The target is a redox protein from Synechococcales.

Target sequence: MTRISCRYEGDLHCSAEHGPSGVAVHTDAPPDHDGRGESFSPTDLLATALGTCILTVMGITAKRRNWSVTDATASVEKVMSQTGARRIDTLRVLITLPQGLSEDQVQLFKRVAYDCPVKRNLEPSMSIDLIWC

Starting minibinder sequence: GYSERTREFLKDFMAVEEELHRRPANGEDEWEVRFDFMMDADDILDKYGKGNPEIYKMFFKMFDEVMAQ

Structure prediction before any mutation:
Amino acid sequence: MTRISCRYEGDLHCSAEHGPSGVAVHTDAPPDHDGRGESFSPTDLLATALGTCILTVMGITAKRRNWSVTDATASVEKVMSQTGARRIDTLRVLITLPQGLSEDQVQLFKRVAYDCPVKRNLEPSMSIDLIWC
Amino acid sequence: GYSERTREFLKDFMAVEEELHRRPANGEDEWEVRFDFMMDADDILDKYGKGNPEIYKMFFKMFDEVMAQ
């Protein structure tokens, strides 16, 4: 069990501490919701979790196979709902793999990315598009 | 019908697929089990699928069905 301790710091800012490591992250509300846009919003952290989860499962794959996926990137576009309850409508992830991978390596990376745990948890409630470059 | 190579492929795939049920029933993490399945299935594809369009087509149909669970 991992404990994450969140604290409201005022002015729509929060901090969250990862118990095992002591590392903190900070949030702010987005400008269109009275924030200052000075850090990640809470829904930005969901987008971030998706992008980093995809890269992480590809990294685990590379480690097990003694391959390299160094310099892979994931750019995540977050689209909020325009009607109804405020929610994430779509996360679009543009994934760039490093040069020099075989076609078989690329296909395995795609398969593991498709099943990453964060995507599995988020997908019932929003659209997720993975775009490979 | 199936060739000996195709029957061996099916046997190996089914054995790896069985782990998707056995390991979580014993308390193992579902994602870890699914990840291991993807690694093992990829090894089976490499072993039997190269140069064999029938096995290649069967693999992805079966793989997609398993992963949709």

All structures and outcomes here are computed predictions, and none has been tested in an experiment.

Each design is compared with the template, the best binder so far, which is initially the starting sequence. Design 1 makes the mutation F63D in binder helix 3, where F63 rests against target R111. Is this variant predicted to bind more tightly or more loosely?

Result: Neither; predicted affinity roughly matches the template, which stays. D63 forms a salt bridge with target R111. That arginine gains contact with binder M38 but loses its links to binder D42 and F60, so the changes may cancel.

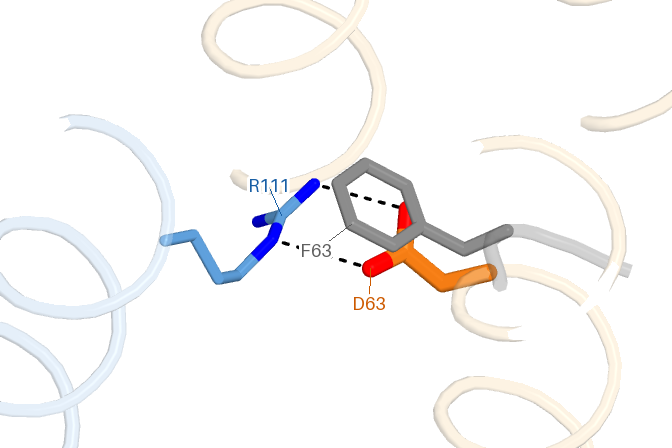
F63D beside target R111, with the old side chain gray, the new one orange and the target residue blue. These views use one predicted model apiece and draw its polar contacts as dashes; some don't hold up in repeat predictions, and the text doesn't count them.

Design 2 replaces the same phenylalanine, next to target R111, with lysine. Is binding predicted to be better with F63K?

Result: No, worse. No reliable bound structure emerges, but repulsion between the lysine and target R111 is a plausible cause.

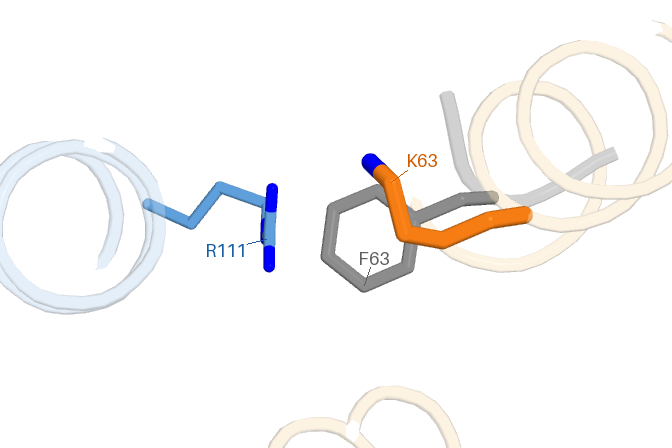
F63K beside target R111.

Design 3 carries R34I in binder helix 2. R34 forms a salt bridge with target D115 and lies against the like-charged target R120. True or false: the variant is predicted to bind less tightly than the template.

Result: True, predicted binding is weaker. The new contacts are uncertain, but isoleucine cannot pair with target D115, which may explain the loss.

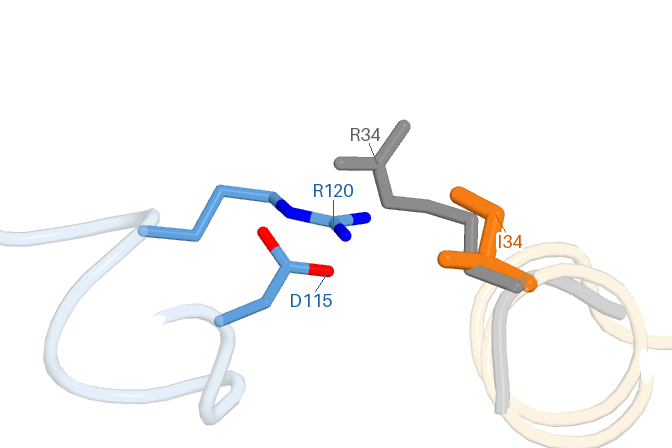
R34I with target D115 and R120.

Design 4 makes M39D in helix 2, where methionine nestles against target T61 and L108 and has a backbone hydrogen bond to target R65. Going by the predictions, would I regret ordering it?

Result: Probably; computed binding gets far worse. The complex cannot be modelled with confidence, but pressing a charge against a partly hydrophobic surface is likely costly.

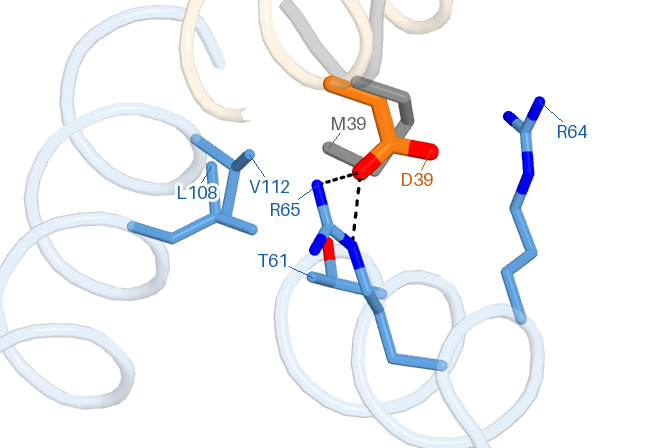
M39D with target T61, R64, R65, L108 and V112.

Design 5 puts lysine in place of binder R34, the partner of target D115 and neighbour of target R120. Is R34K likely to harm binding?

Result: Yes, it is predicted to be harmful. There is no dependable structure to inspect. Positive charge alone seems insufficient, perhaps because arginine's reach and hydrogen-bonding geometry matter.

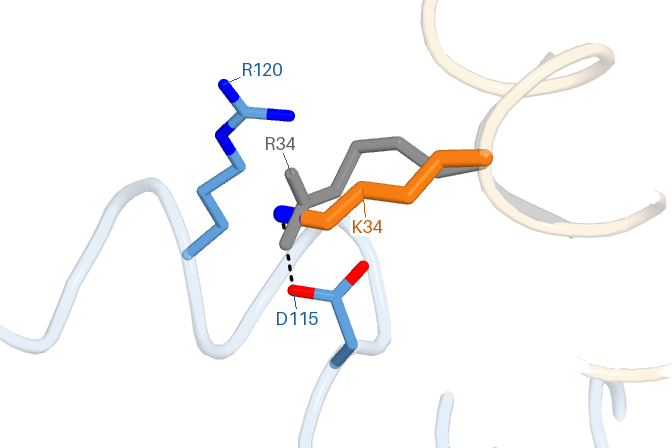
R34K with target D115 and R120.

Design 6 makes D42F in helix 2. D42 forms salt bridges with target R65 and R111 and touches target L108. Would the modelled binder hold the target any differently?

Result: Yes, it is predicted to bind far more strongly, and becomes the template. F42 lies against target Q107, L108 and R111. Binder M38 and M39 gain packing with target R111 and R65 respectively, and binder W31 hydrogen-bonds to the target D115 backbone, while binder R34 stops packing against target R120. The ring probably covers the leucine and the neighbouring side chains' nonpolar stems better than a carboxylate can.

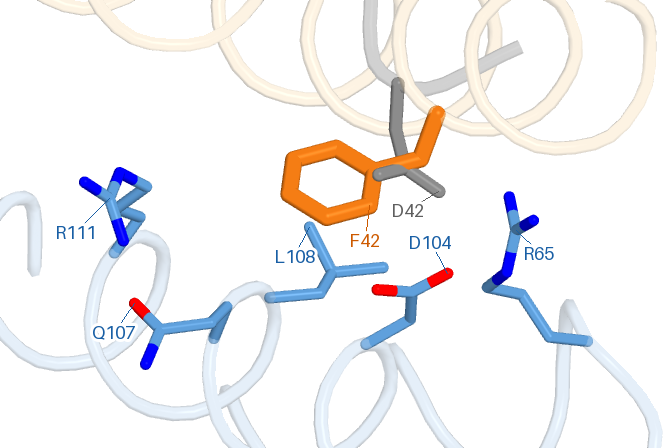
D42F with target R65, D104, Q107, L108 and R111.

Design 7 adds F60Y in helix 3, where F60 leans on target Q107 and R111. Relative to the new template, is predicted binding tighter or looser?

Result: Neither; computed affinity is about the same, and F60 stays. Y60 keeps that packing and adds a hydrogen bond to target D104, which may only repay the cost of taking its hydroxyl out of water.

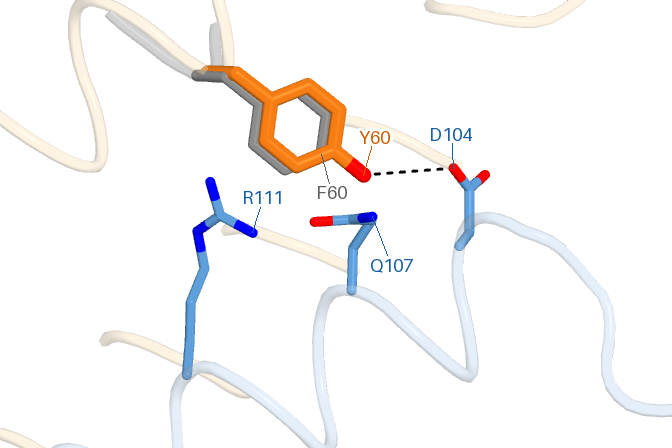
F60Y with target D104, Q107 and R111.

Design 8 carries F35W in helix 2, where F35 sits against target I60, T61, R64 and V112. Is the binder expected to bind better?

Result: No, far worse in the prediction. W35 touches target V57, I60, T61 and V112, but binder W31 loses its hydrogen bond and binder M38 parts from target R111 and D115. The larger ring may push neighbouring residues out of position.

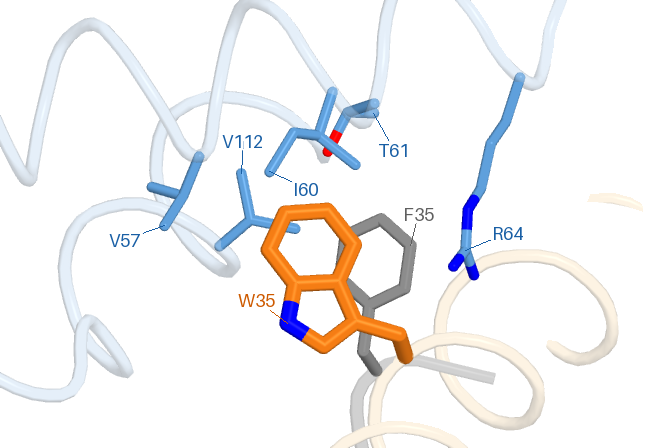
F35W with target V57, I60, T61, R64 and V112.

Design 9 makes Y56R in helix 3, where tyrosine touches and hydrogen-bonds to target D104. True or false: this variant is predicted to bind less tightly than the template.

Result: False; it is predicted to bind more tightly, so Y56R joins D42F in the template. R56 forms a salt bridge with target D104. That acidic residue may prefer a more polar partner than tyrosine.

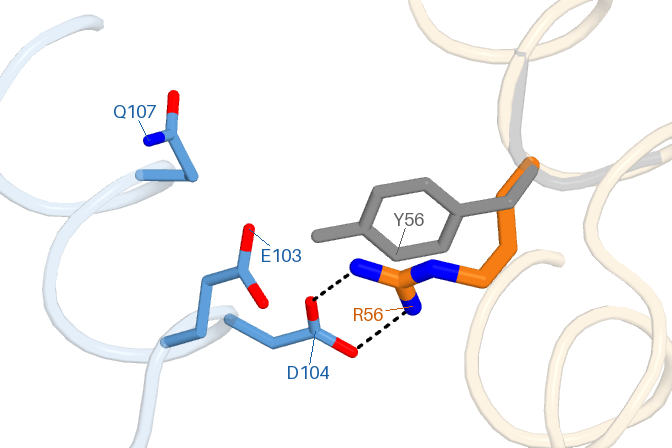
Y56R with target E103, D104 and Q107.

Design 10 swaps binder R56, now paired with target D104, for histidine. Is R56H an order I would expect to regret?

Result: Not really; predicted binding is essentially unchanged, and R56 stays. H56 hydrogen-bonds to target D104, which binder L45 now touches too, while binder F42 loses contact with target R111. A compact polar partner apparently serves about as well as a salt bridge.

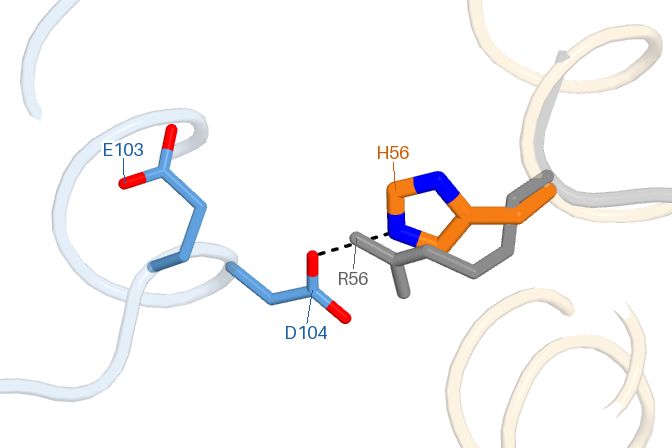
R56H with target E103 and D104.

Design 11 makes D64S in helix 3, where aspartate forms a salt bridge with target R111. Is this mutation likely to harm binding?

Result: Yes, harm is predicted. S64 only grazes target R111. Binder F42 and F60 also lose that arginine, although binder M67 gains it, and F42 trades target Q107 for D104. Serine probably offers too little to replace the salt bridge.

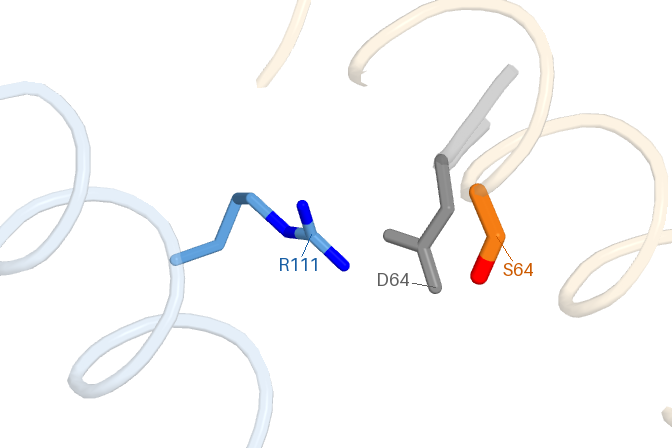
D64S beside target R111.

Design 12 carries F42Q, at the helix 2 ring that covers target Q107, L108 and R111. Would predicted binding differ from the template's?

Result: Yes, it is computed to be far weaker. Q42 meets target R65, W67 and L108, while binder F60 loses target Q107 and binder M67 loses target D115. A polar amide seems a poor substitute for a broad hydrophobic ring.

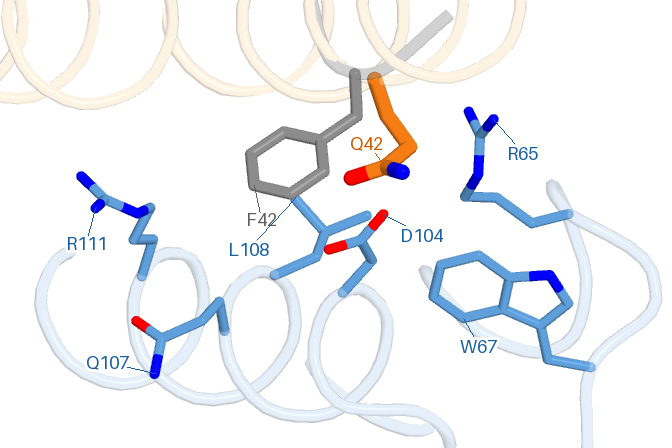
F42Q with target R65, W67, D104, Q107, L108 and R111.

Design 13 makes D43K in helix 2, where D43 has a salt bridge to target R65. Is the variant modelled as a tighter or a looser binder?

Result: Looser, by prediction. K43 still touches target R65, but the salt bridge goes, as does binder M39's backbone hydrogen bond to that arginine. New contacts from binder W31 to target V57 and binder R56 to target E103 apparently cannot offset the charge reversal.

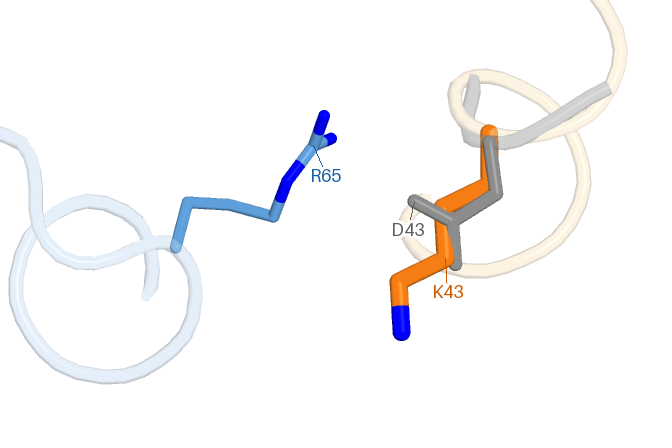
D43K beside target R65.

Design 14 puts tyrosine at binder R34, which pairs with target D115 near target R120. Does R34Y improve predicted binding?

Result: No, predicted binding is worse. Y34 hardly reaches either residue, and binder M38 loses contact with target D115. As with isoleucine and lysine, the likely cost is losing arginine's particular fit to that aspartate.

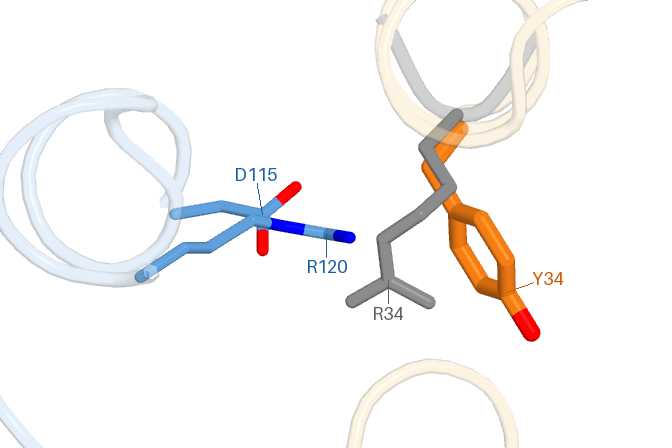
R34Y with target D115 and R120.

Design 15 carries F42K, replacing the binder ring that rests on target Q107, L108 and R111. True or false: it is expected to bind less tightly than the template.

Result: True, predicted binding is far weaker. K42 contacts target R65, W67, D104 and L108. Binder W31 gains target V57, while binder F60 loses target Q107. Repulsion from target R65 may contribute, but neutral glutamine also fares badly, which points to the missing ring.

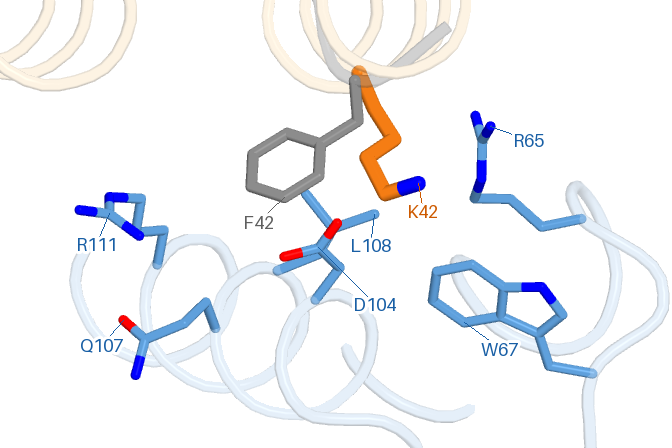
F42K with target R65, W67, D104, Q107, L108 and R111.

Design 16 places tryptophan at binder D64, the helix 3 salt-bridge partner of target R111. On predicted binding, would I regret ordering D64W?

Result: Not really; modelled binding is about the same, and D64 stays. W64 hydrogen-bonds to target Q107 and spreads over target K110, R111 and Y114. Among other shifts, binder F42 and F60 lose target R111. Unlike serine, tryptophan probably adds enough contact to cover the losses.

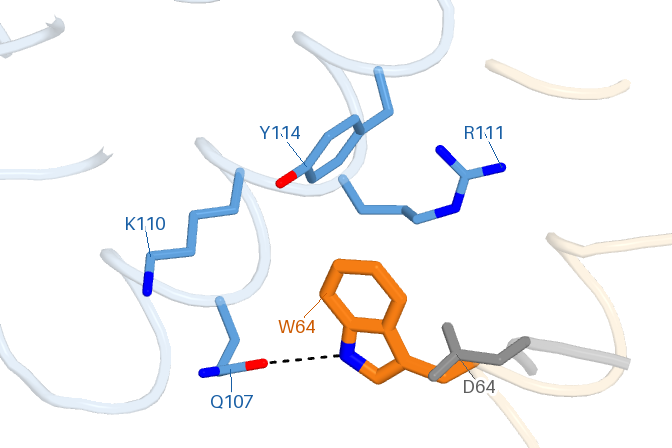
D64W with target Q107, K110, R111 and Y114.

Design 17 makes D46Y in helix 2. D46 forms a salt bridge with target R65 and sits near the like-charged target D104. Is the mutation likely to be harmful?

Result: Yes, binding is predicted to suffer. Y46 lies against target W67 and D104, and binder W31 loses its hydrogen bond to the target D115 backbone. The lost polar interactions seem to outweigh the added packing and any relief from repulsion.

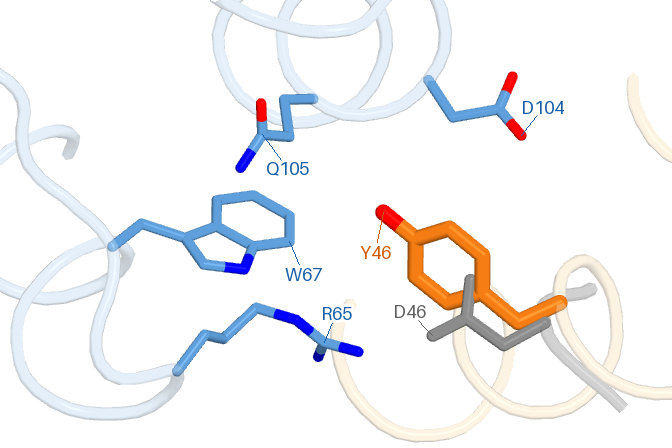
D46Y with target R65, W67, D104 and Q105.

Design 18 carries F35L in helix 2, where the template's F35 contacts target I60, T61 and V112. Would it be expected to bind any differently?

Result: No, essentially no differently in the prediction, so F35 stays. L35 keeps only target V112. Binder W31 trades its hydrogen bond for contact with target V57 and I60, binder E32 replaces D36 in pairing with target R64, and binder M39 loses target L108. The interface seems to adjust to a smaller hydrophobic residue here more readily than to a larger one.

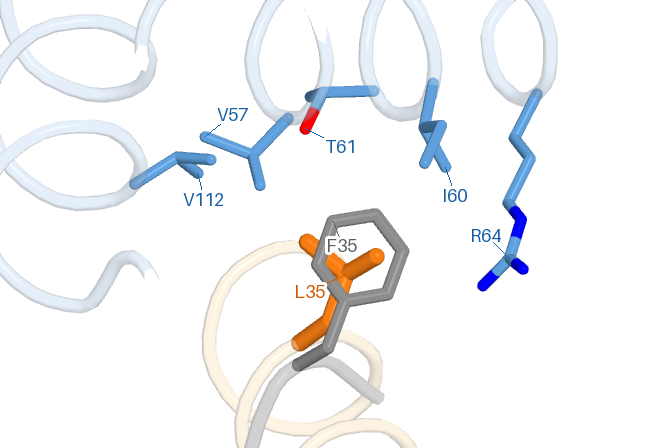
F35L with target V57, I60, T61, R64 and V112.

Design 19 makes W31L in helix 2, where tryptophan rests on target P117 and hydrogen-bonds to the target D115 backbone. Is predicted binding tighter or looser than the template's?

Result: Far looser, as computed. L31 touches target P117 and R120, but its side chain cannot donate a hydrogen bond. Other designs lose that bond at less cost, so tryptophan's broad surface probably matters too.

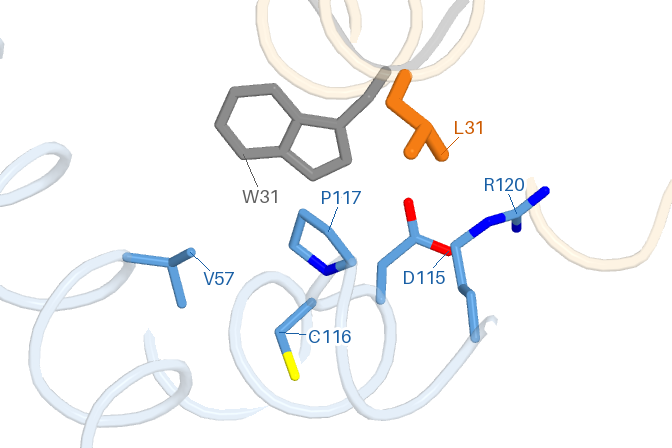
W31L with target V57, D115, C116, P117 and R120.

The best overall is design 9, which carries D42F and Y56R. It is predicted to bind far better than the starting binder, and its interface is modelled with confidence.

Final sequence: GYSERTREFLKDFMAVEEELHRRPANGEDEWEVRFDFMMDAFDILDKYGKGNPEIRKMFFKMFDEVMAQ

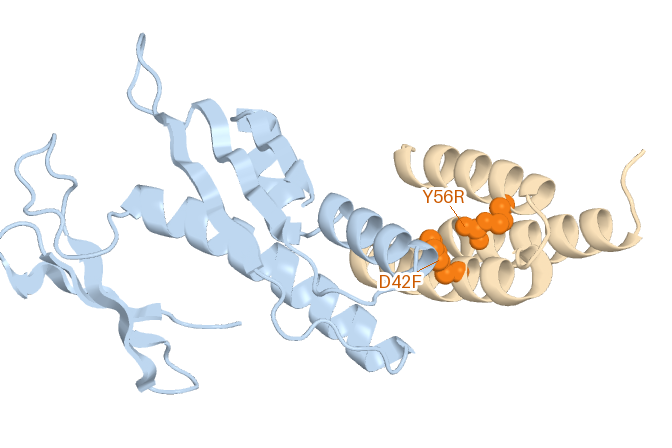
The final complex, with the target pale blue, the binder pale orange and the side chains from D42F and Y56R as orange spheres.

The predictions favor a hydrophobic face on binder helix 2: phenylalanine at 42 over target Q107, L108 and R111, tryptophan at 31 against target P117, methionine at 39 against target T61 and L108, and phenylalanine or leucine at 35 by target V112. Around it they favor complementary charges, with binder R34 facing target D115 and binder D43 and D46 facing target R65.

On helix 3, they favor arginine or histidine at 56 for target D104, and aspartate or tryptophan at 64 to engage target R111. Binder position 60 accepts phenylalanine or tyrosine, and 63 accepts aspartate in the starting background.

The mutations most worth avoiding, on predicted binding, are glutamine or lysine at binder position 42, aspartate at 39, tryptophan at 35 and leucine at 31. Smaller but clear penalties follow replacing binder R34, or placing lysine at 43 or 63, tyrosine at 46 or serine at 64.